# Tuning a nanobody against a bacterial glutaredoxin

A phenylalanine sits between the two cysteines of this bacterial glutaredoxin's CFYC motif, and the nanobody studied here is modelled around its ring. Every structure and every effect on binding described below is a computed prediction, not a measurement.

Target: MRQAEVVVYLSRSCFYCIRAKHLLHNKGVSYASIIVDSDPALWDEMEARSGRSTVPQIFIDKHPIGGFSDMAELDRQGLLNPLLFPTTD

Starting nanobody: QVQLVETGGGLVQAGGSLRLSCVASGGISSIDIMGWFRQAPGKERDFVAGIEVEGGSTYYQDSVKGRFTISRDNAKNTVYLQMNSLKPEDTAVYYCKAGLRGVGGGEGGGGVWGRGTLVTVSS

In silico complex, binder last:
């Protein structure tokens, strides 16, 4: 197994962003943060990649999985770990 | 409709303690999480601590872990931030924030902010 590439678009003033980071931390996952505060170009990039205009937006191996609520639901269903730790490359 | 009022800020010497309070009123049944952010002079507003209304799970910025404690009184719709072992770098305006249920993590915090309370820690 390997760890997938995880990228999270975040805002510093967002509780759901804090909750998303906490969930990923509890999984032992390293992730890259893209802080969108005061950066319209990064905000536009997030919207283009995710189709959504809210933070956080989580990408696993470049695939958009949604925001915190979507990630938490995947975790509740036992579907998040296979995405974070896929078998083979 | 949700309104937040912070109290308890003030001037304190390094090593001292303060307790902040934030009282929520109005559509409080919609509140999912409450907590504190702070803004030091010349800096962006930054997360300090949060507590979930259901279940009571708490969240802390690393720099305040072990020194600050967030708690909630459900009967009074009040969140407290106990700040111990204060340092000059804790000087900031502290803002209460309420995150609303069903907003889906709206951008930049789709919740409600208080007016802030100033905490000054002198060396």
């Amino acid at each position: 197994m390997r760890q997938a590439e995880v990228v999270v678009y975040l805002s510093r003033s967002c509780f759901y962003c804090i909750r998303a980071k906490h969930l990923l931390h509890n999984k032992g996952v390293s992730y890259a943060s893209i802080i969108v505060d005061s950066d319209p170009a990064l905000w536009d990039e997030m919207e283009a990649r995710s189709g959504r205009s809210t933070v956080p937006q989580i990408f696993i191996d470049k695939h958009p999985i949604g925001g915190f609520s979507d990630m938490a639901e995947l975790d509740r269903q036992g579907l998040l770990n296979p995405l974070l730790f896929p078998t083979t490359d | 409709q949700v309104q937040l009022v912070e109290t308890g800020g003030g001037l304190v010497q390094a090593g001292g303690s303060l307790r902040l309070s934030c009282v929520a009123s109005g559509g409080i049944s919609s509140i999912d999480i409450m907590g504190w952010f702070r803004q030091a002079p010349g800096k962006e507003r930054d997360f300090v601590a949060g507590i979930e209304v259901e279940g009571g799970s708490t969240y802390y910025q690393d720099s305040v872990k072990g020194r600050f404690t967030i708690s909630r009184d459900n009967a009074k719709n009040t969140v407290y931030l106990q700040m111990n072992s204060l340092k000059p770098e804790d000087t900031a305006v502290y803002y209460c924030k309420a995150g609303l249920r069903g907003v889906g993590g709206g951008e930049g915090g789709g919740g409600v902010w208080g007016r802030g309370t100033l905490v000054t820690v002198s060396s």

Numbering is sequential along each chain and follows no antibody scheme. The phenylalanine, target F15, lies in a helix with Y16, I18, R19 and H22, and the binder's I33, F37, F47 and K97 surround it. Binder D32 and E52 form salt bridges with target R19, while CDR3 reaches toward target W43 and the loops carrying C14 and T54. Each variant is compared with its parent, the best design so far.

## 1. G104S, G105M, E107Y

These CDR3 substitutions are predicted to improve binding. The two glycines only brushed the target. Now S104 rests against target T54, and M105 lies against target S11, C14 and V55, with a backbone hydrogen bond to V55. Y107 meets target W43, as the glutamate did, while binder D32 loses its hydrogen bond to target Y16.

Methionine's flexible, nonpolar chain plausibly fills space that glycine left empty, though no single substitution can be credited. This variant becomes the parent.

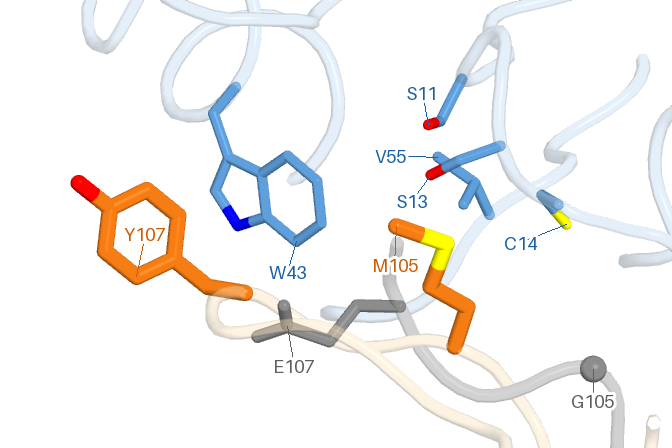
G105M and E107Y near target S11, C14, W43 and V55, with the old binder laid onto the new pose, old side chains gray, new ones orange and target residues blue. In every panel, a dashed line is a polar contact in that particular model; the description keeps to bonds found in a majority of the models.

## 2. I33Y

With I33Y in CDR1, predicted affinity decreases sharply. Isoleucine touched both F15 and R19 of the target, whereas tyrosine keeps only F15. Some contacts appear elsewhere, but binder S104 leaves target T54 and M105 leaves target S11. The large ring probably fits poorly here and shifts the binder, so I33 stays.

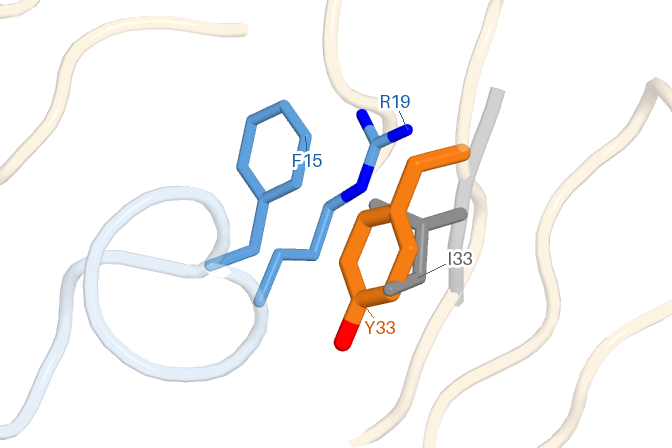
I33Y beside target F15 and R19.

## 3. S104Q

S104Q in CDR3 is predicted to be beneficial. Serine lay against target T54 alone. Glutamine keeps that contact, adds a hydrogen bond to T54 and reaches target Y16, although binder Y59 loses touch with target R19. A longer side chain with a polar tip seems well suited to spanning the two residues. Q104 joins the parent.

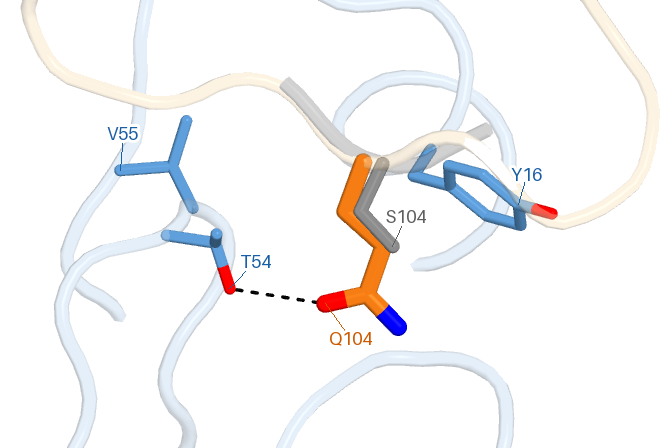
S104Q among target Y16, T54 and V55.

## 4. Y59D, M105Y, Y107R

This combination is far inferior by the score. In CDR2, D59 keeps target H22 but gives up I18. In CDR3, Y105 retains methionine's contacts and adds target S13, while R107 stays on target W43 and trades P40 for salt bridges with target D44 and E47. Binder Q104 also slips off target Y16. The new charge pairs may not repay the lost nonpolar contact, and the parent stands.

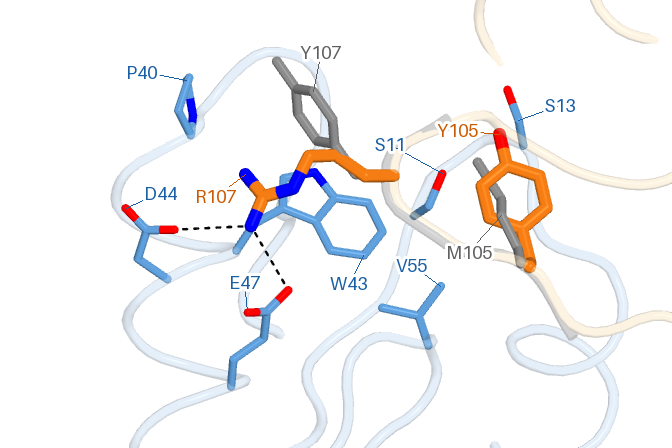
M105Y and Y107R with target S11, S13, P40, W43, D44, E47 and V55.

## 5. E52F, V103G, M105G

Together these are predicted to impair binding severely. F52 in CDR2 still touches target R19 but cannot form a salt bridge. G105 keeps the backbone hydrogen bond to target V55 and loses methionine's packing against S11, C14 and V55. Position 103 remains marginal to target Y16, and binder G102 loses its hydrogen bond to that residue. The missing charge and the emptied space could both contribute, and none of the three is kept.

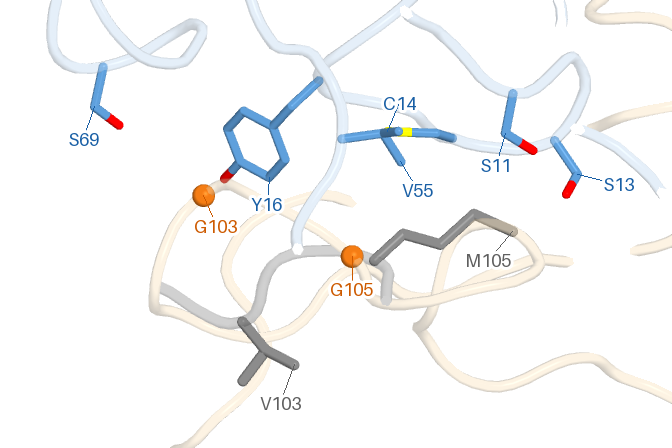
M105G and V103G near target S11, S13, C14, Y16, V55 and S69.

## 6. E52F, Q104G, M105G

Predicted affinity falls steeply with this set, and the complex cannot be modelled reliably. New contacts are therefore unknown. The substitutions remove side chains that, in the parent, pair with target R19, hydrogen-bond to T54 and cover C14 and V55. The parent is retained.

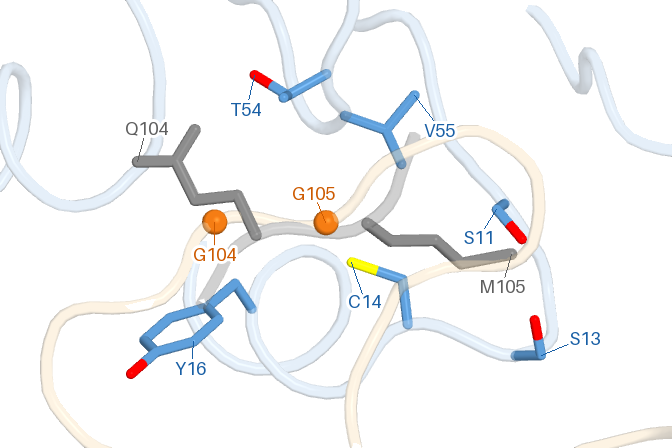
M105G and Q104G with target S11, S13, C14, Y16, T54 and V55.

## 7. D32P, E52D, A98P

This variant is predicted to be strongly deleterious, and its placement on the target is uncertain. In the parent, D32 and E52 both pair with target R19, while A98 grazes target F15. Proline removes one charge and aspartate shortens the reach of the other. The two prolines may also strain CDR1 and CDR3. The variant is dropped.

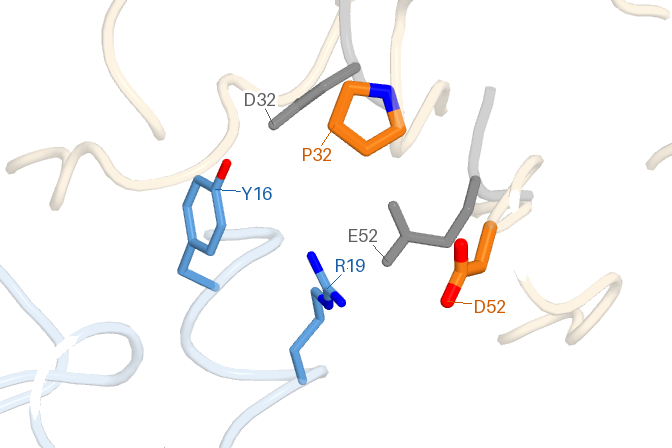
D32P and E52D near target Y16 and R19.

## 8. G35A, G106F, Y107Q

By the score, this trio is inferior to the parent. A35 in CDR1 turns a glancing contact with target F15 into packing. F106, despite its size, only skims target W43, S53 and T54, as glycine did. Q107 holds target W43 but loses P40. The contacts do not single out a cause, and the parent stays.

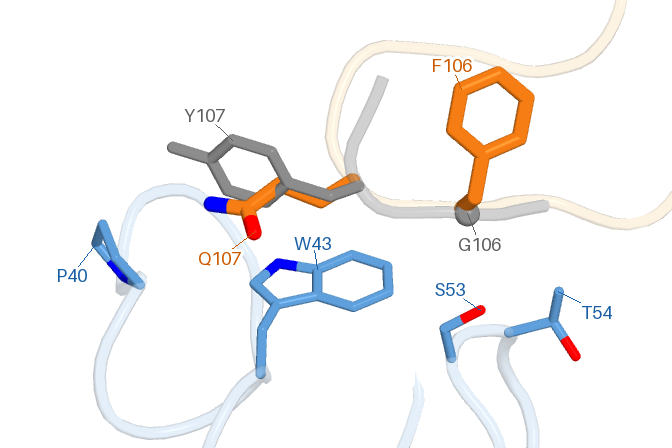
Y107Q and G106F near target P40, W43, S53 and T54.

## 9. G35L, V103P, G106V

These substitutions are predicted to impair binding greatly, and no trustworthy pose emerges. All three original residues make only faint contact: G35 with target F15, V103 with Y16, and G106 with W43, S53 and T54. Such positions may still offer little room, or help set the backbone's shape. Nothing is carried forward.

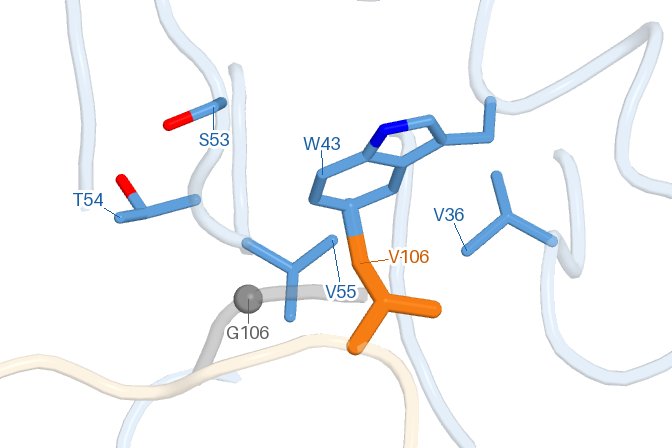
G106V with target V36, W43, S53, T54 and V55.

## 10. D32L, Q104G, M105G

A large decrease in predicted affinity follows these substitutions. L32 cannot make aspartate's salt bridge with target R19. G104 loses the hydrogen bond to target T54 and hardly reaches Y16, while G105 keeps only its backbone bond to target V55. That bond evidently cannot make up for the combined losses, so the parent remains.

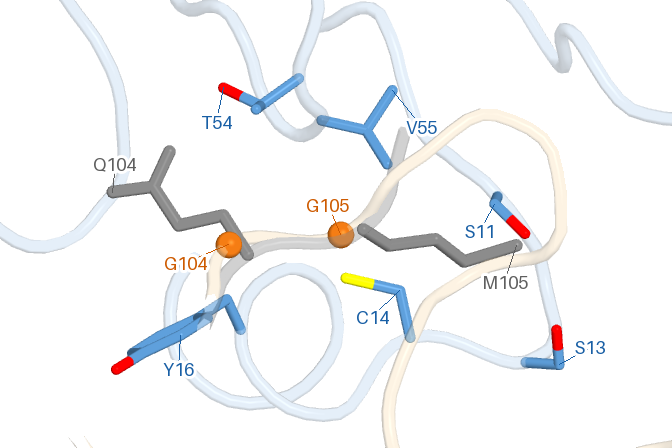
M105G and Q104G beside target S11, S13, C14, Y16, T54 and V55.

## 11. G99D

G99D in CDR3 is predicted to be deleterious. Aspartate presses against target F15, which glycine only grazed. Other contacts shift, with binder I33 leaving target R19 and Q104 losing its hydrogen bond to target T54. A carboxylate is costly to strip of water and gains little from a phenyl ring, which may explain the result. G99 is kept.

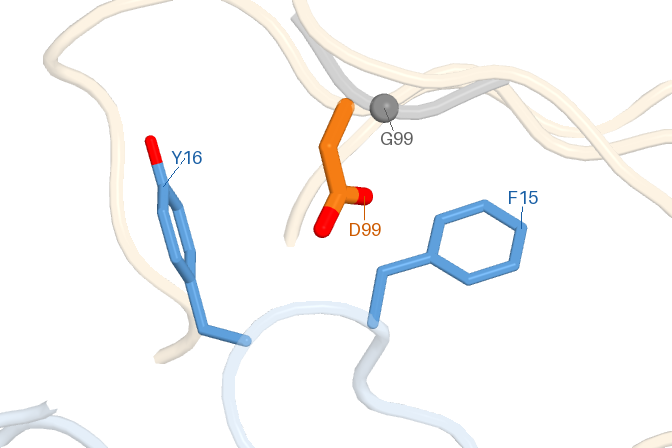
G99D next to target F15 and Y16.

## 12. D32L, E52F, Y107S

The score places this variant far below the parent, and its binding mode is unresolved. Both acidic partners of target R19 become hydrophobic, and a small serine replaces the ring that lay against target P40 and W43. Leaving the arginine unpaired is a plausible cause, though it is not tested alone. The parent is unchanged.

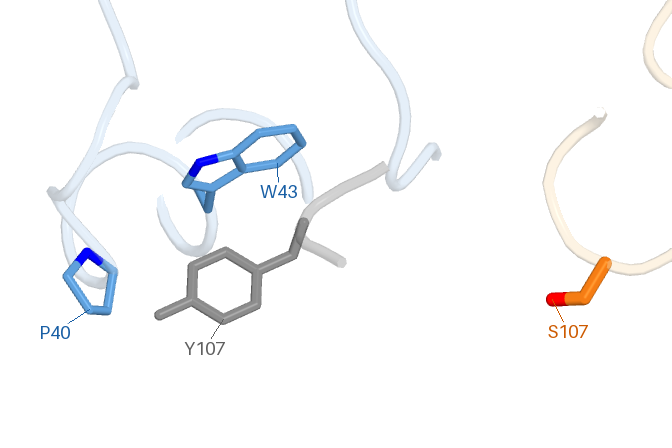
Y107S near target P40 and W43, with the variant laid onto the earlier design's pose.

## 13. I33L

I33L is predicted to impair binding severely. Leucine touches target F15 and R19 just as isoleucine does, and no contact is lost elsewhere, so the contacts do not explain the drop. Since tyrosine also fares badly here, the position may depend on isoleucine's compact, beta-branched shape. I33 is retained.

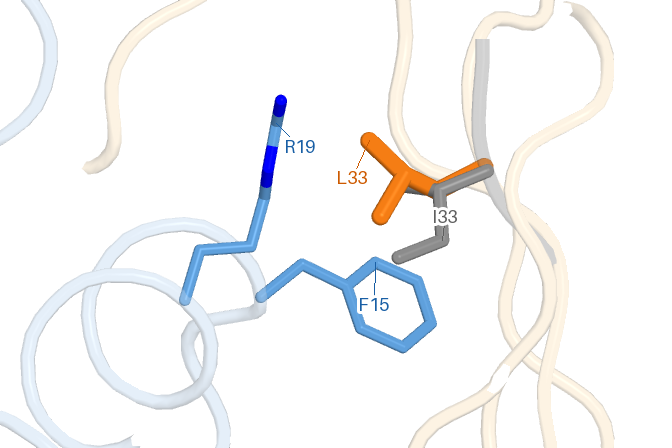
I33L against target F15 and R19.

## 14. Y59W, A98V, Y107M

Predicted affinity decreases greatly with these three. W59 meets target R19 instead of I18 and H22, and both binder D32 and I33 lose their hold on that arginine. V98 remains marginal to target F15, and M107 preserves the contacts with target P40 and W43. The bulky indole may disturb the arrangement around the arginine, though its effect is not isolated. The variant is set aside.

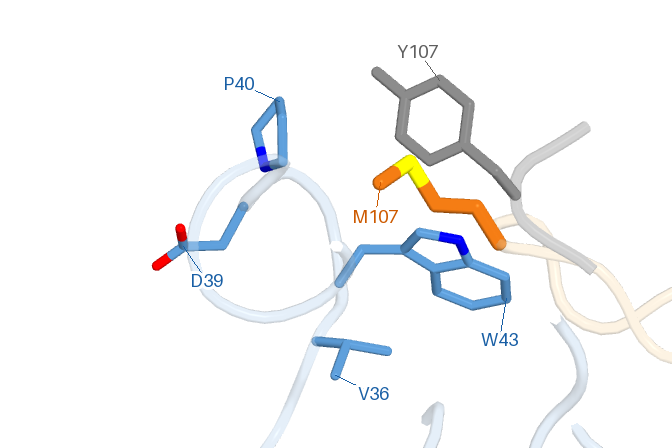
Y107M with target V36, D39, P40 and W43.

## 15. Y107N

Y107N is predicted to be roughly neutral. Asparagine gives up target P40 but stays against target W43 and adds a hydrogen bond to it. The polar bond appears to offset the smaller surface, suggesting that a ring is not essential here. With no clear gain, the parent keeps Y107.

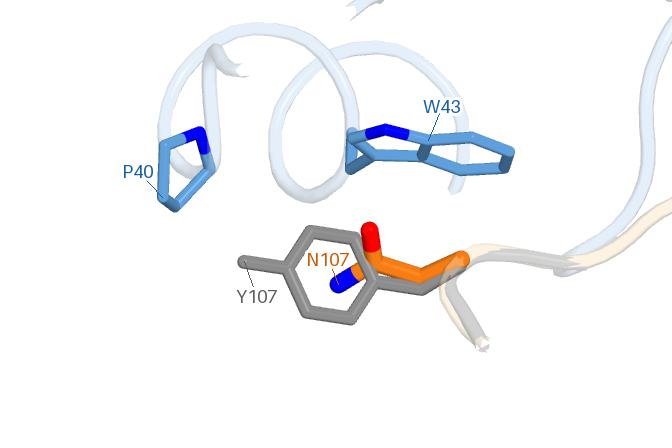
Y107N beside target P40 and W43.

## 16. G102R, V103W, G106V

This CDR3 variant is predicted to be highly deleterious. R102 loses glycine's backbone hydrogen bond to target Y16, and neither W103 nor V106 gains a firm contact. Binder M105 also leaves target S11, and Y107 leaves target P40. The loop may need glycine's freedom to follow this surface. The parent is kept.

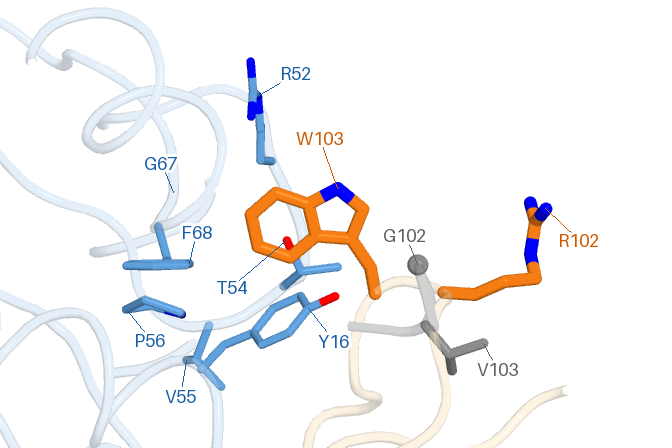
V103W and G102R near target Y16, R52, T54, V55, P56, G67 and F68.

## 17. V103P

V103P is inferior by the score. Valine scarcely reached target Y16, and proline has no stable target contact. A few contacts form elsewhere, but binder Q104 loses target T54 entirely and M105 loses target S11. Proline's constrained backbone probably displaces these neighbours, so V103 stays.

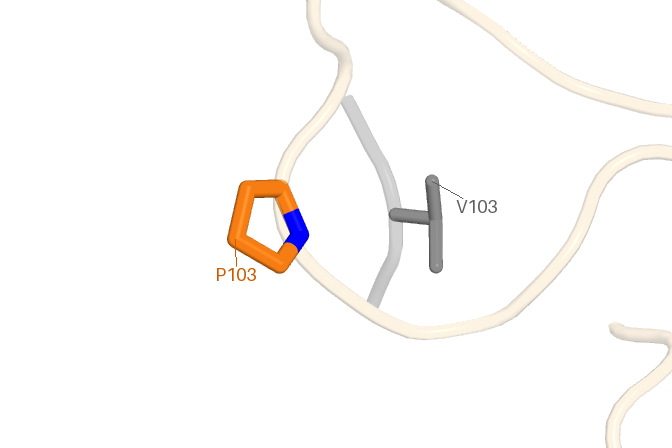
Close-up of V103P, with no target residue near enough to be drawn.

## What this target wants from a binder

The best design is variant 3, which carries G104Q, G105M and E107Y. It is predicted to bind far better than the starting nanobody, and its interface is modelled with confidence.

Final nanobody: QVQLVETGGGLVQAGGSLRLSCVASGGISSIDIMGWFRQAPGKERDFVAGIEVEGGSTYYQDSVKGRFTISRDNAKNTVYLQMNSLKPEDTAVYYCKAGLRGVQMGYGGGGVWGRGTLVTVSS

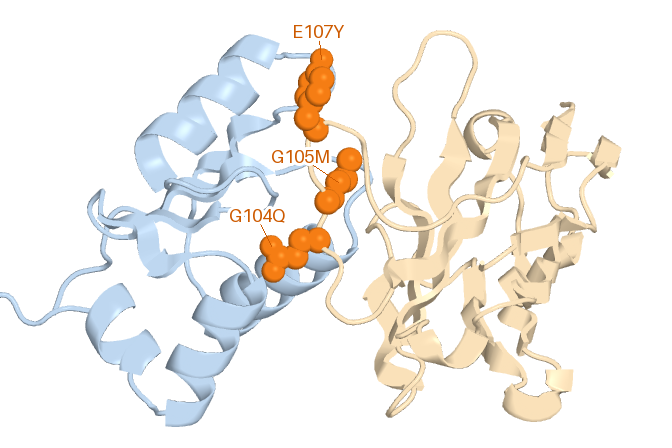
The final complex, with the target pale blue, the binder pale orange and side chains that differ from the start as orange spheres.

The predictions favor a close fit around target F15, supplied by binder I33, F37 and K97, with isoleucine specifically at 33. They favor acidic residues at binder 32 and 52 facing target R19, and Y59 against target I18 and H22, although these positions are only varied in combinations. In the framework, binder F47 covers target I18, W113 meets target S13, and D46 pairs with target R12.

In CDR3, the models favor glutamine at 104, bridging target Y16 and T54, and methionine at 105, lying over target C14 and V55. Glycine at 102 offers a backbone hydrogen bond to target Y16. Position 107 accepts either tyrosine or asparagine against target W43.

The predictions disfavor leucine or tyrosine at binder 33, aspartate at 99 and proline at 103. Combinations that remove the acidic partners of target R19, return 104 and 105 to glycine, or enlarge the glycines at 102 or 106 also fare poorly.